Scientist: The target is a response regulatory domain-containing protein from unclassified Candidatus Omnitrophota.

Target sequence: MNKILVIDDDQDLAEIIKAVLEYVGYSVLVSHEAKDGIIKAKEQKPDLILLDIVLPGMDGPEATKILKSENITKDIPVIFLTGLVSNEDTGSGLGSINIDGVEYQNIAKPFENEKLLEIIRSVLG

Starting binder: SKEFDEERASKEGRSFYRALKRLLKEGKINLTEEEAVEIMKNYFKDRGLDSEEFVEFIKEFFANQ

Here is the predicted structure of the unmutated complex.
Amino acid sequence: MNKILVIDDDQDLAEIIKAVLEYVGYSVLVSHEAKDGIIKAKEQKPDLILLDIVLPGMDGPEATKILKSENITKDIPVIFLTGLVSNEDTGSGLGSINIDGVEYQNIAKPFENEKLLEIIRSVLG
Amino acid sequence: SKEFDEERASKEGRSFYRALKRLLKEGKINLTEEEAVEIMKNYFKDRGLDSEEFVEFIKEFFANQ
């Protein structure tokens, strides 16, 4: 059973995402801030991290740099959650975000259930 | 402790329904009525609890959209 870590400061959204993913058979961990999420990633070694770009304090890109700098977490795939329908604000195209020359997939909010699951399956198999 | 489990399920169900309703209204997630019902049922099933009341609340929410 694949394990997914969701990092999002919107507690209601994280709980609904957890319920969606549990429905299709994933094990889900939730964190509401980046520092706690990084700790859980090291301790629980999820197979995938869904990471909100906009977080209070340490944001998604900063958290990603930390995750990728450490051997125990650097190989865990990261998919970003974005709060914009068009995702035009930072030059980020729908479907990818570049951090330090590495491309990451993203999922725009509001996301449709089928799209969320399709992208996750494309990464985990 | 069946009575205790039913009380806890009612509280958790109300919280889950309120969260779902807020997210749909705020446009943070896009679910059909059928998807929302199935997710609620599974949420309660994983906890060994009856979802019937809250499934009706979800259906009423979508009927009023």

Colleague: All structures and outcomes here are predictions, with no measurements behind them.

Scientist: Take binder alanine 19 to phenylalanine, in helix 1, where the alanine touches target Asp12. Is the predicted effect on affinity positive, negative, or null?

Colleague: Strongly negative. No reliable binding pose emerges, probably because the ring has no room against the target's helix. The starting design remains the incumbent.

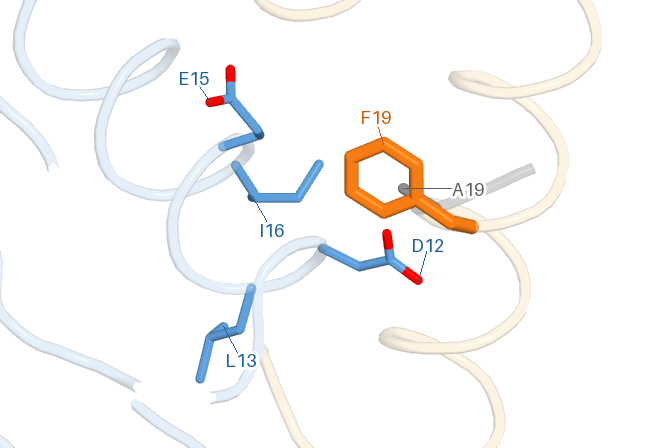
Alanine 19 to phenylalanine near target Asp12 and Ile16, with the old side chain gray, the new one orange and target residues blue. The close-ups each come from a single predicted structure, whose polar contacts are dashed; a bond that most other predictions lack is treated as absent in the text.

Scientist: In helix 2, Ile39 rests against target Ala19 and Val20. How does isoleucine 39 to phenylalanine affect predicted binding strength?

Colleague: It decreases, and the pose becomes uncertain. This hydrophobic patch may suit a branched side chain better than a broad ring. Ile39 stays.

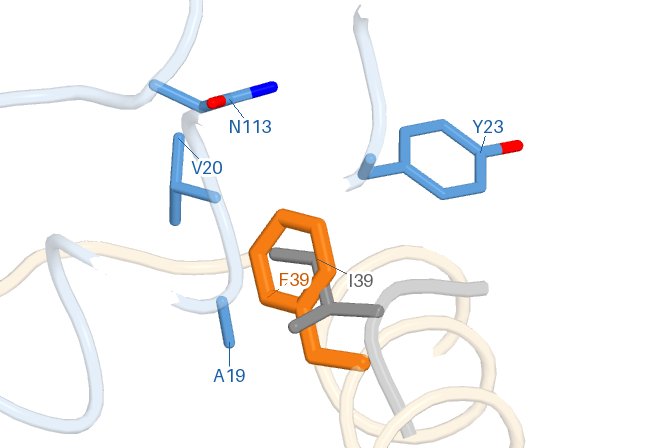
Isoleucine 39 to phenylalanine near target Ala19, Val20 and Tyr23.

Scientist: Arg22 forms salt bridges with target Asp10 and Asp12. Would arginine 22 to phenylalanine make the binder better?

Colleague: Probably not; it looks worse, with no dependable pose. The likely cost is losing a positive charge beside two carboxylates. Arg22 stays.

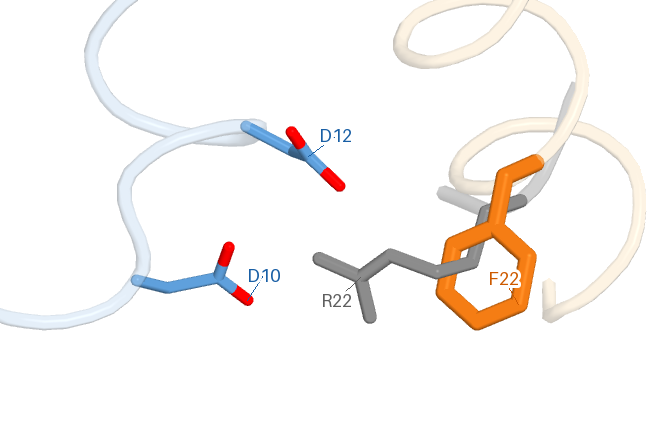
Arginine 22 to phenylalanine near target Asp10 and Asp12, with the variant overlaid on the earlier pose.

Scientist: In the binder's loop, Lys28 forms a salt bridge with target Asp10. Which way does lysine 28 to isoleucine move predicted affinity?

Colleague: Up. Ile28 meets target Leu13 and makes a backbone hydrogen bond with Phe111, while binder Ala19 gains contact with target Ile16. Hydrophobic packing and backbone pairing apparently outweigh the salt bridge. This variant becomes the incumbent.

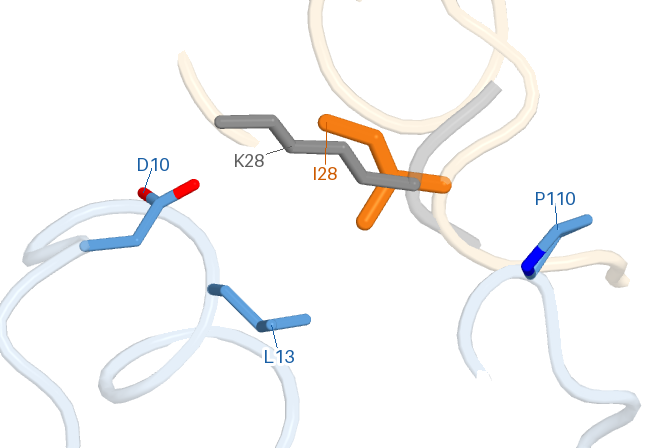
Lysine 28 to isoleucine near target Asp10, Leu13 and Pro110.

Scientist: Asn42, in helix 2, lies against target Tyr23. What does asparagine 42 to histidine do to predicted binding strength?

Colleague: It increases, so His42 is carried forward. The partner is still Tyr23. An imidazole may offer that ring a broader surface, though the contacts alone don't explain the gain.

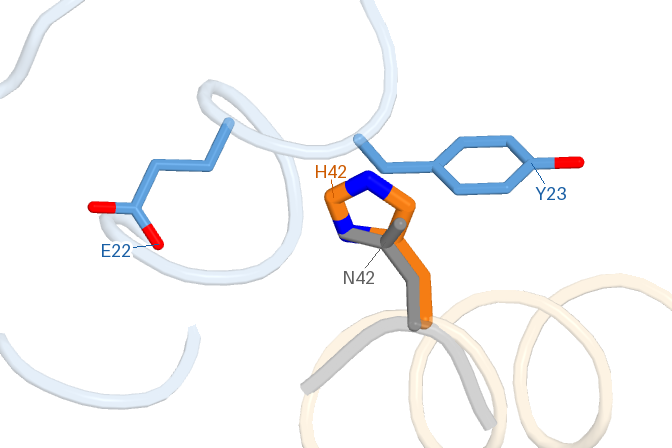
Asparagine 42 to histidine near target Glu22 and Tyr23.

Scientist: Loop residue Asn30 touches target Glu112 and makes backbone hydrogen bonds with Phe111 and Asn113. Ile58, in helix 3, has no lasting target contact. Would asparagine 30 to isoleucine with isoleucine 58 to leucine improve the binder?

Colleague: Probably, yes. Ile30 keeps those interactions and adds packing against target Pro110 and Phe111, while Leu58 stays off the interface. The extra nonpolar contact could help, but neither mutation is isolated. Both join the incumbent.

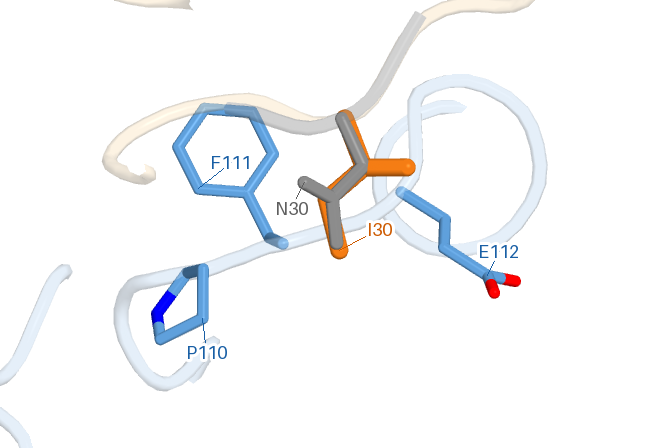
Asparagine 30 to isoleucine near target Pro110, Phe111 and Glu112.

Scientist: Neither Lys2 in helix 1 nor Phe57 in helix 3 steadily touches the target. Is the predicted effect of lysine 2 to proline with phenylalanine 57 to lysine positive, negative, or null?

Colleague: Essentially null. Both remain off the interface. Binder Tyr43 loses contact with target Ala19, and binder Arg47 its salt bridge with target Glu22, at no evident cost. Neither mutation is kept.

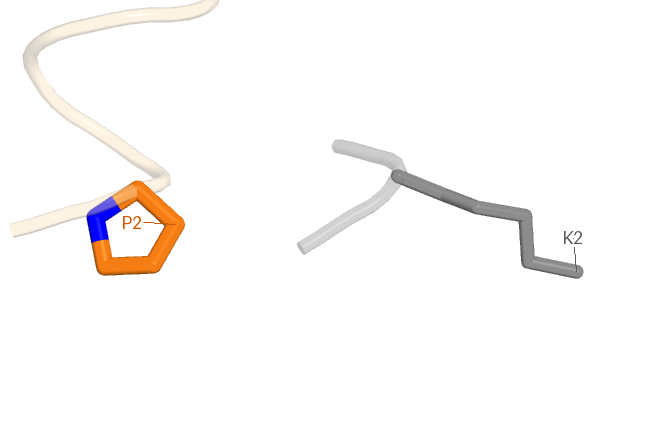
Lysine 2 to proline, with the old binder overlaid on the new pose and no target residue close enough to draw.

Scientist: Leu31 in the loop and Glu35 in helix 2 both touch target Asn113, and Glu35 sits near the like-charged Glu114. How do leucine 31 to isoleucine and glutamate 35 to asparagine together affect predicted binding strength?

Colleague: It is about unchanged. Ile31 still touches Asn113, while Asn35 gives up that contact and hydrogen-bonds to Glu114. The gains and losses may cancel. The incumbent stands.

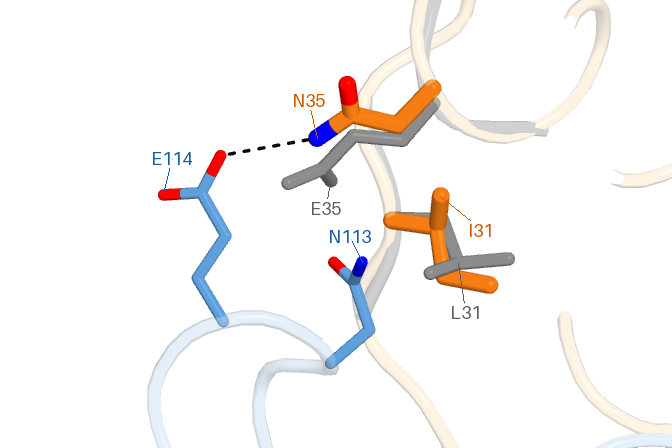
Leucine 31 to isoleucine and glutamate 35 to asparagine near target Asn113 and Glu114.

Scientist: Binder Ala19 now touches target Asp12 and Ile16. Would alanine 19 to leucine make the binder better?

Colleague: Probably not; it looks much worse and yields no trustworthy pose. Leucine, like phenylalanine, seems too large for the gap between the helices. The alanine stays.

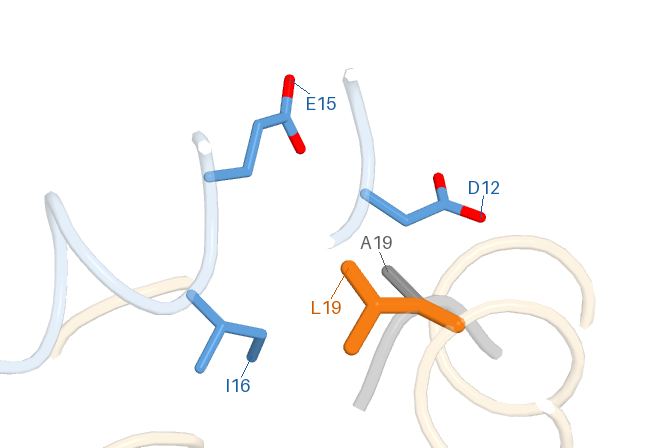
Alanine 19 to leucine near target Asp12, Glu15 and Ile16.

Scientist: Next is alanine 19 to glutamate, at that same spot, with isoleucine 30 to phenylalanine, where the isoleucine lies along target Pro110 to Asn113. What is the predicted effect on affinity?

Colleague: Strongly negative, with no reliable pose, so both are dropped. Glutamate would bring bulk and negative charge beside target Asp12, but the ring at binder position 30 could also contribute.

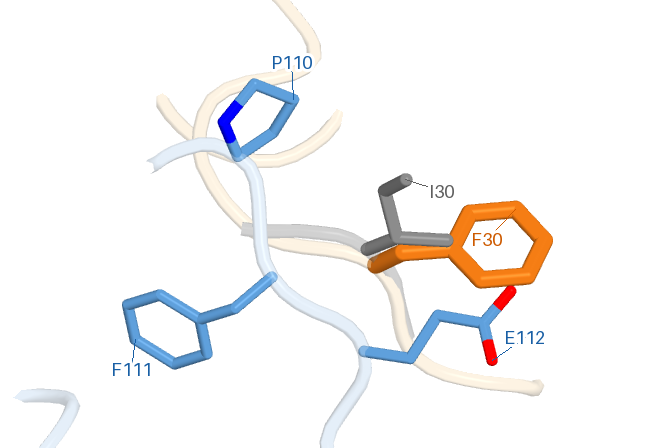
Isoleucine 30 to phenylalanine near target Pro110, Phe111 and Glu112.

Scientist: Val37, in helix 2, makes no persistent target contact. What is the impact of valine 37 to isoleucine on predicted binding strength?

Colleague: It is essentially unaffected. Ile37 doesn't engage the target either, so the extra carbon presumably adds nothing there. Val37 stays.

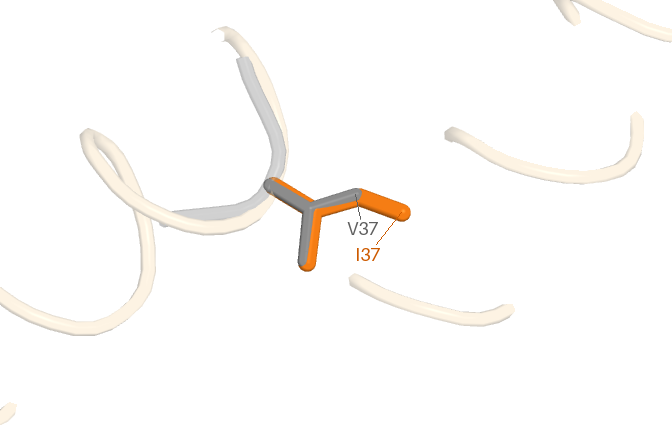
Valine 37 to isoleucine, with no target residue close enough to draw.

Scientist: Ile28 touches target Leu13 and pairs its backbone with Phe111. Would isoleucine 28 to tyrosine be an improvement?

Colleague: Probably not; it looks far worse. The backbone bond survives, but the Leu13 contact goes. Binder Ile30 also loses its packing against target Phe111, and His42 a contact with target Glu22. The ring may fit poorly enough to shift the binder. Ile28 stays.

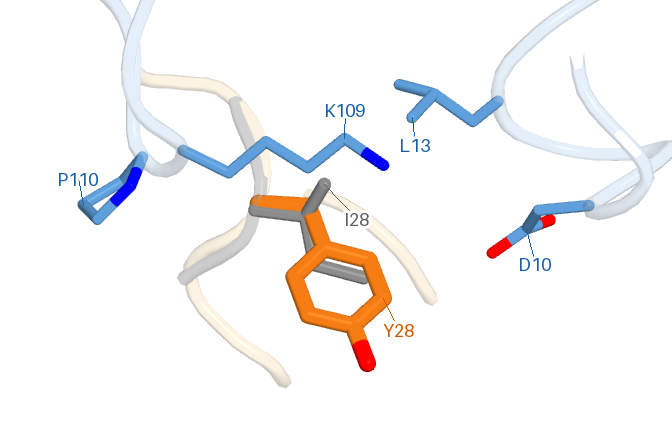
Isoleucine 28 to tyrosine near target Asp10, Leu13, Lys109 and Pro110.

Scientist: Binder Ala19 faces target Asp12 and Ile16, and Glu38, in helix 2, touches target Tyr23. Is the predicted effect of alanine 19 to glycine with glutamate 38 to asparagine positive, negative, or null?

Colleague: About null. Gly19 only grazes Asp12, and Asn38 still meets Tyr23. This fits the idea that position 19 mainly needs to be small. The incumbent is unchanged.

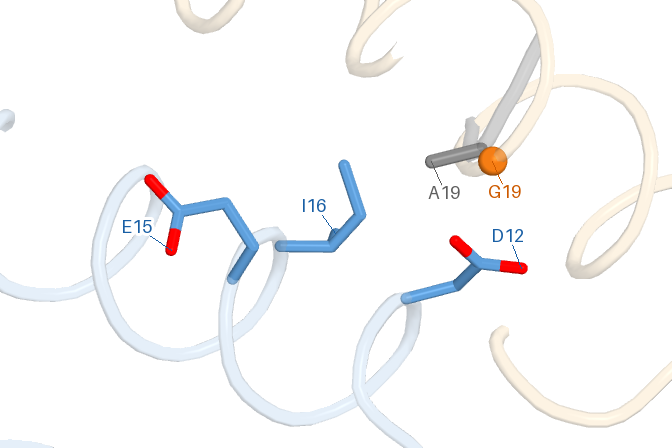
Alanine 19 to glycine near target Asp12, Glu15 and Ile16.

Scientist: Leu23, in helix 1, nestles against target Asp12, Leu13 and Ile16. How does leucine 23 to phenylalanine affect predicted binding strength?

Colleague: It decreases sharply. The ring keeps those partners, but packing is lost between binder Arg22 and target Asp12, binder Ile30 and target Pro110, and binder Glu35 and target Asn113. Its bulk may wedge the surfaces apart. Leu23 stays.

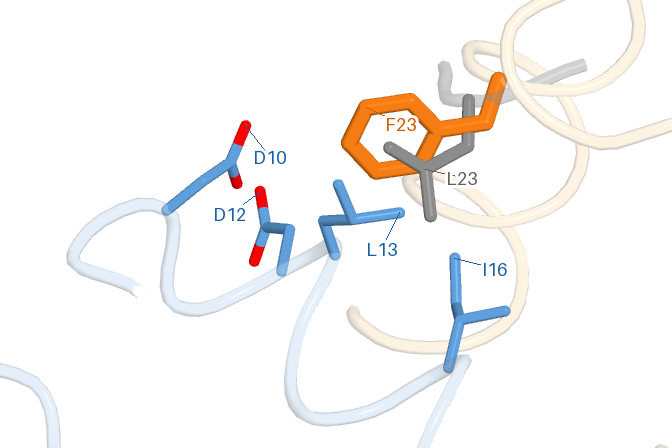
Leucine 23 to phenylalanine near target Asp12, Leu13 and Ile16.

Scientist: Ile30 covers target Pro110, Phe111 and Glu112. Would isoleucine 30 to valine make the binder better?

Colleague: Probably not; it looks unchanged. Val30 keeps the backbone bonds to target Phe111 and Asn113 and still touches Phe111 and Glu112. It misses Pro110, and binder Glu35 lets go of target Asn113, so those contacts seem dispensable. Ile30 stays.

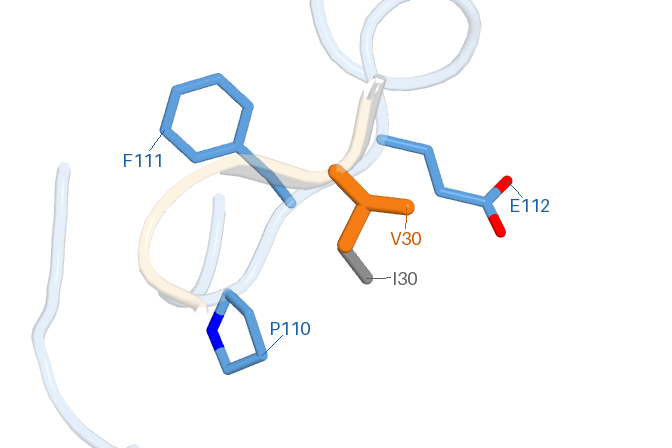
Isoleucine 30 to valine near target Pro110, Phe111 and Glu112.

Scientist: Ile29, also in the loop, rests against target Phe111. Which way does isoleucine 29 to aspartate move predicted affinity?

Colleague: Far down, and the pose becomes unreliable. A polar, charged group probably sheds water here without finding a partner on the hydrophobic surface. Ile29 stays.

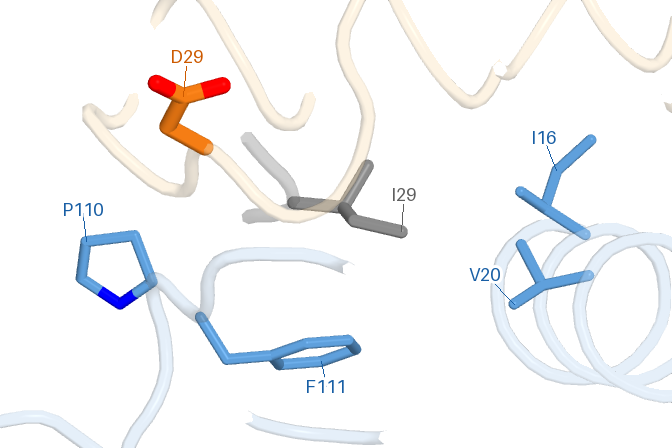
Isoleucine 29 to aspartate near target Ile16, Val20 and Phe111, with the variant overlaid on the earlier pose.

Scientist: With Ile29 against target Phe111 and Glu38 against target Tyr23, what do isoleucine 29 to glutamine and glutamate 38 to arginine do to predicted binding strength?

Colleague: It decreases greatly, with no credible pose. Even an uncharged polar group may be unwelcome at position 29, although Arg38 could share the blame. Neither is kept.

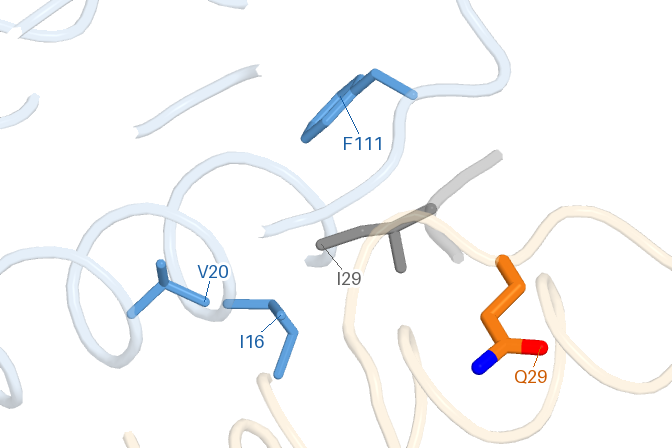
Isoleucine 29 to glutamine near target Ile16, Val20 and Phe111, with the variant overlaid on the earlier pose.

Scientist: Would alanine 19 to leucine, facing target Asp12 and Ile16, together with glutamate 38 to valine, facing target Tyr23, improve the binder?

Colleague: Probably not; it looks much worse, again without a dependable pose. Leu19 does that alone, so crowding is the likely cause, and Val38 offers no rescue. The incumbent holds.

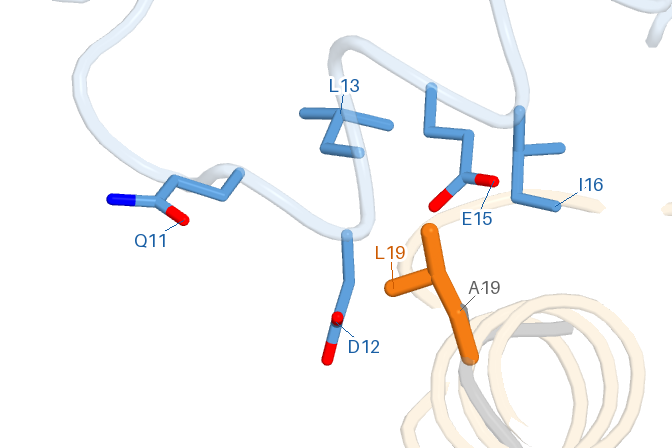
Alanine 19 to leucine near target Asp12, Glu15 and Ile16, with the variant overlaid on the earlier pose.

Scientist: Consider isoleucine 28 to lysine, where the isoleucine touches target Leu13 and bonds to the Phe111 backbone. Is the predicted effect on affinity positive, negative, or null?

Colleague: Negative. The salt bridge with target Asp10 returns, but both of those interactions go. Packing is also lost between binder Ala19 and target Ile16, and binder Ile30 and target Phe111. Isoleucine seems to seat the loop better, and it stays.

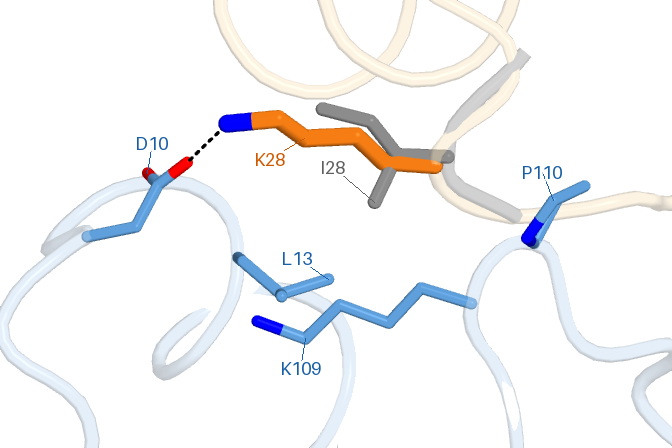
Isoleucine 28 to lysine near target Asp10, Leu13, Lys109 and Pro110.

Scientist: Which design is best overall?

Colleague: The incumbent, carrying lysine 28 to isoleucine, asparagine 30 to isoleucine, asparagine 42 to histidine and isoleucine 58 to leucine. It is predicted to be far better than the start, with a confidently modelled interface.

Final binder: SKEFDEERASKEGRSFYRALKRLLKEGIIILTEEEAVEIMKHYFKDRGLDSEEFVEFLKEFFANQ

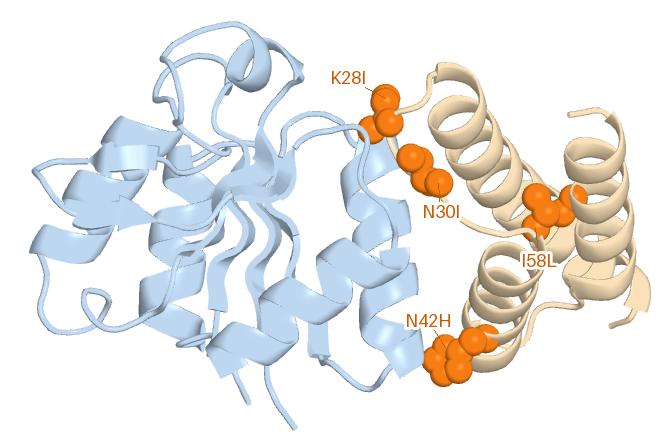
The final complex, with the target pale blue, the binder pale orange and side chains that differ from the start as orange spheres.

Scientist: What does this target want from a binder?

Colleague: The predictions favor closely fitted hydrophobic side chains over target Leu13, Ile16, Ala19, Val20 and Phe111. On the binder, that means Leu23, Ile28, Ile29 and Ile39, with the untested Phe16 and Leu20 alongside. They also favor a loop whose backbone pairs with target Phe111 and Asn113, with isoleucine or valine at binder position 30. Around this core, they prefer Arg22 against target Asp10 and Asp12, His42 against target Tyr23, and a very small residue at binder position 19.

On the binder, they argue against anything larger than alanine at 19, aromatic rings at 22, 23, 28 or 39, lysine at 28, and polar residues at 29.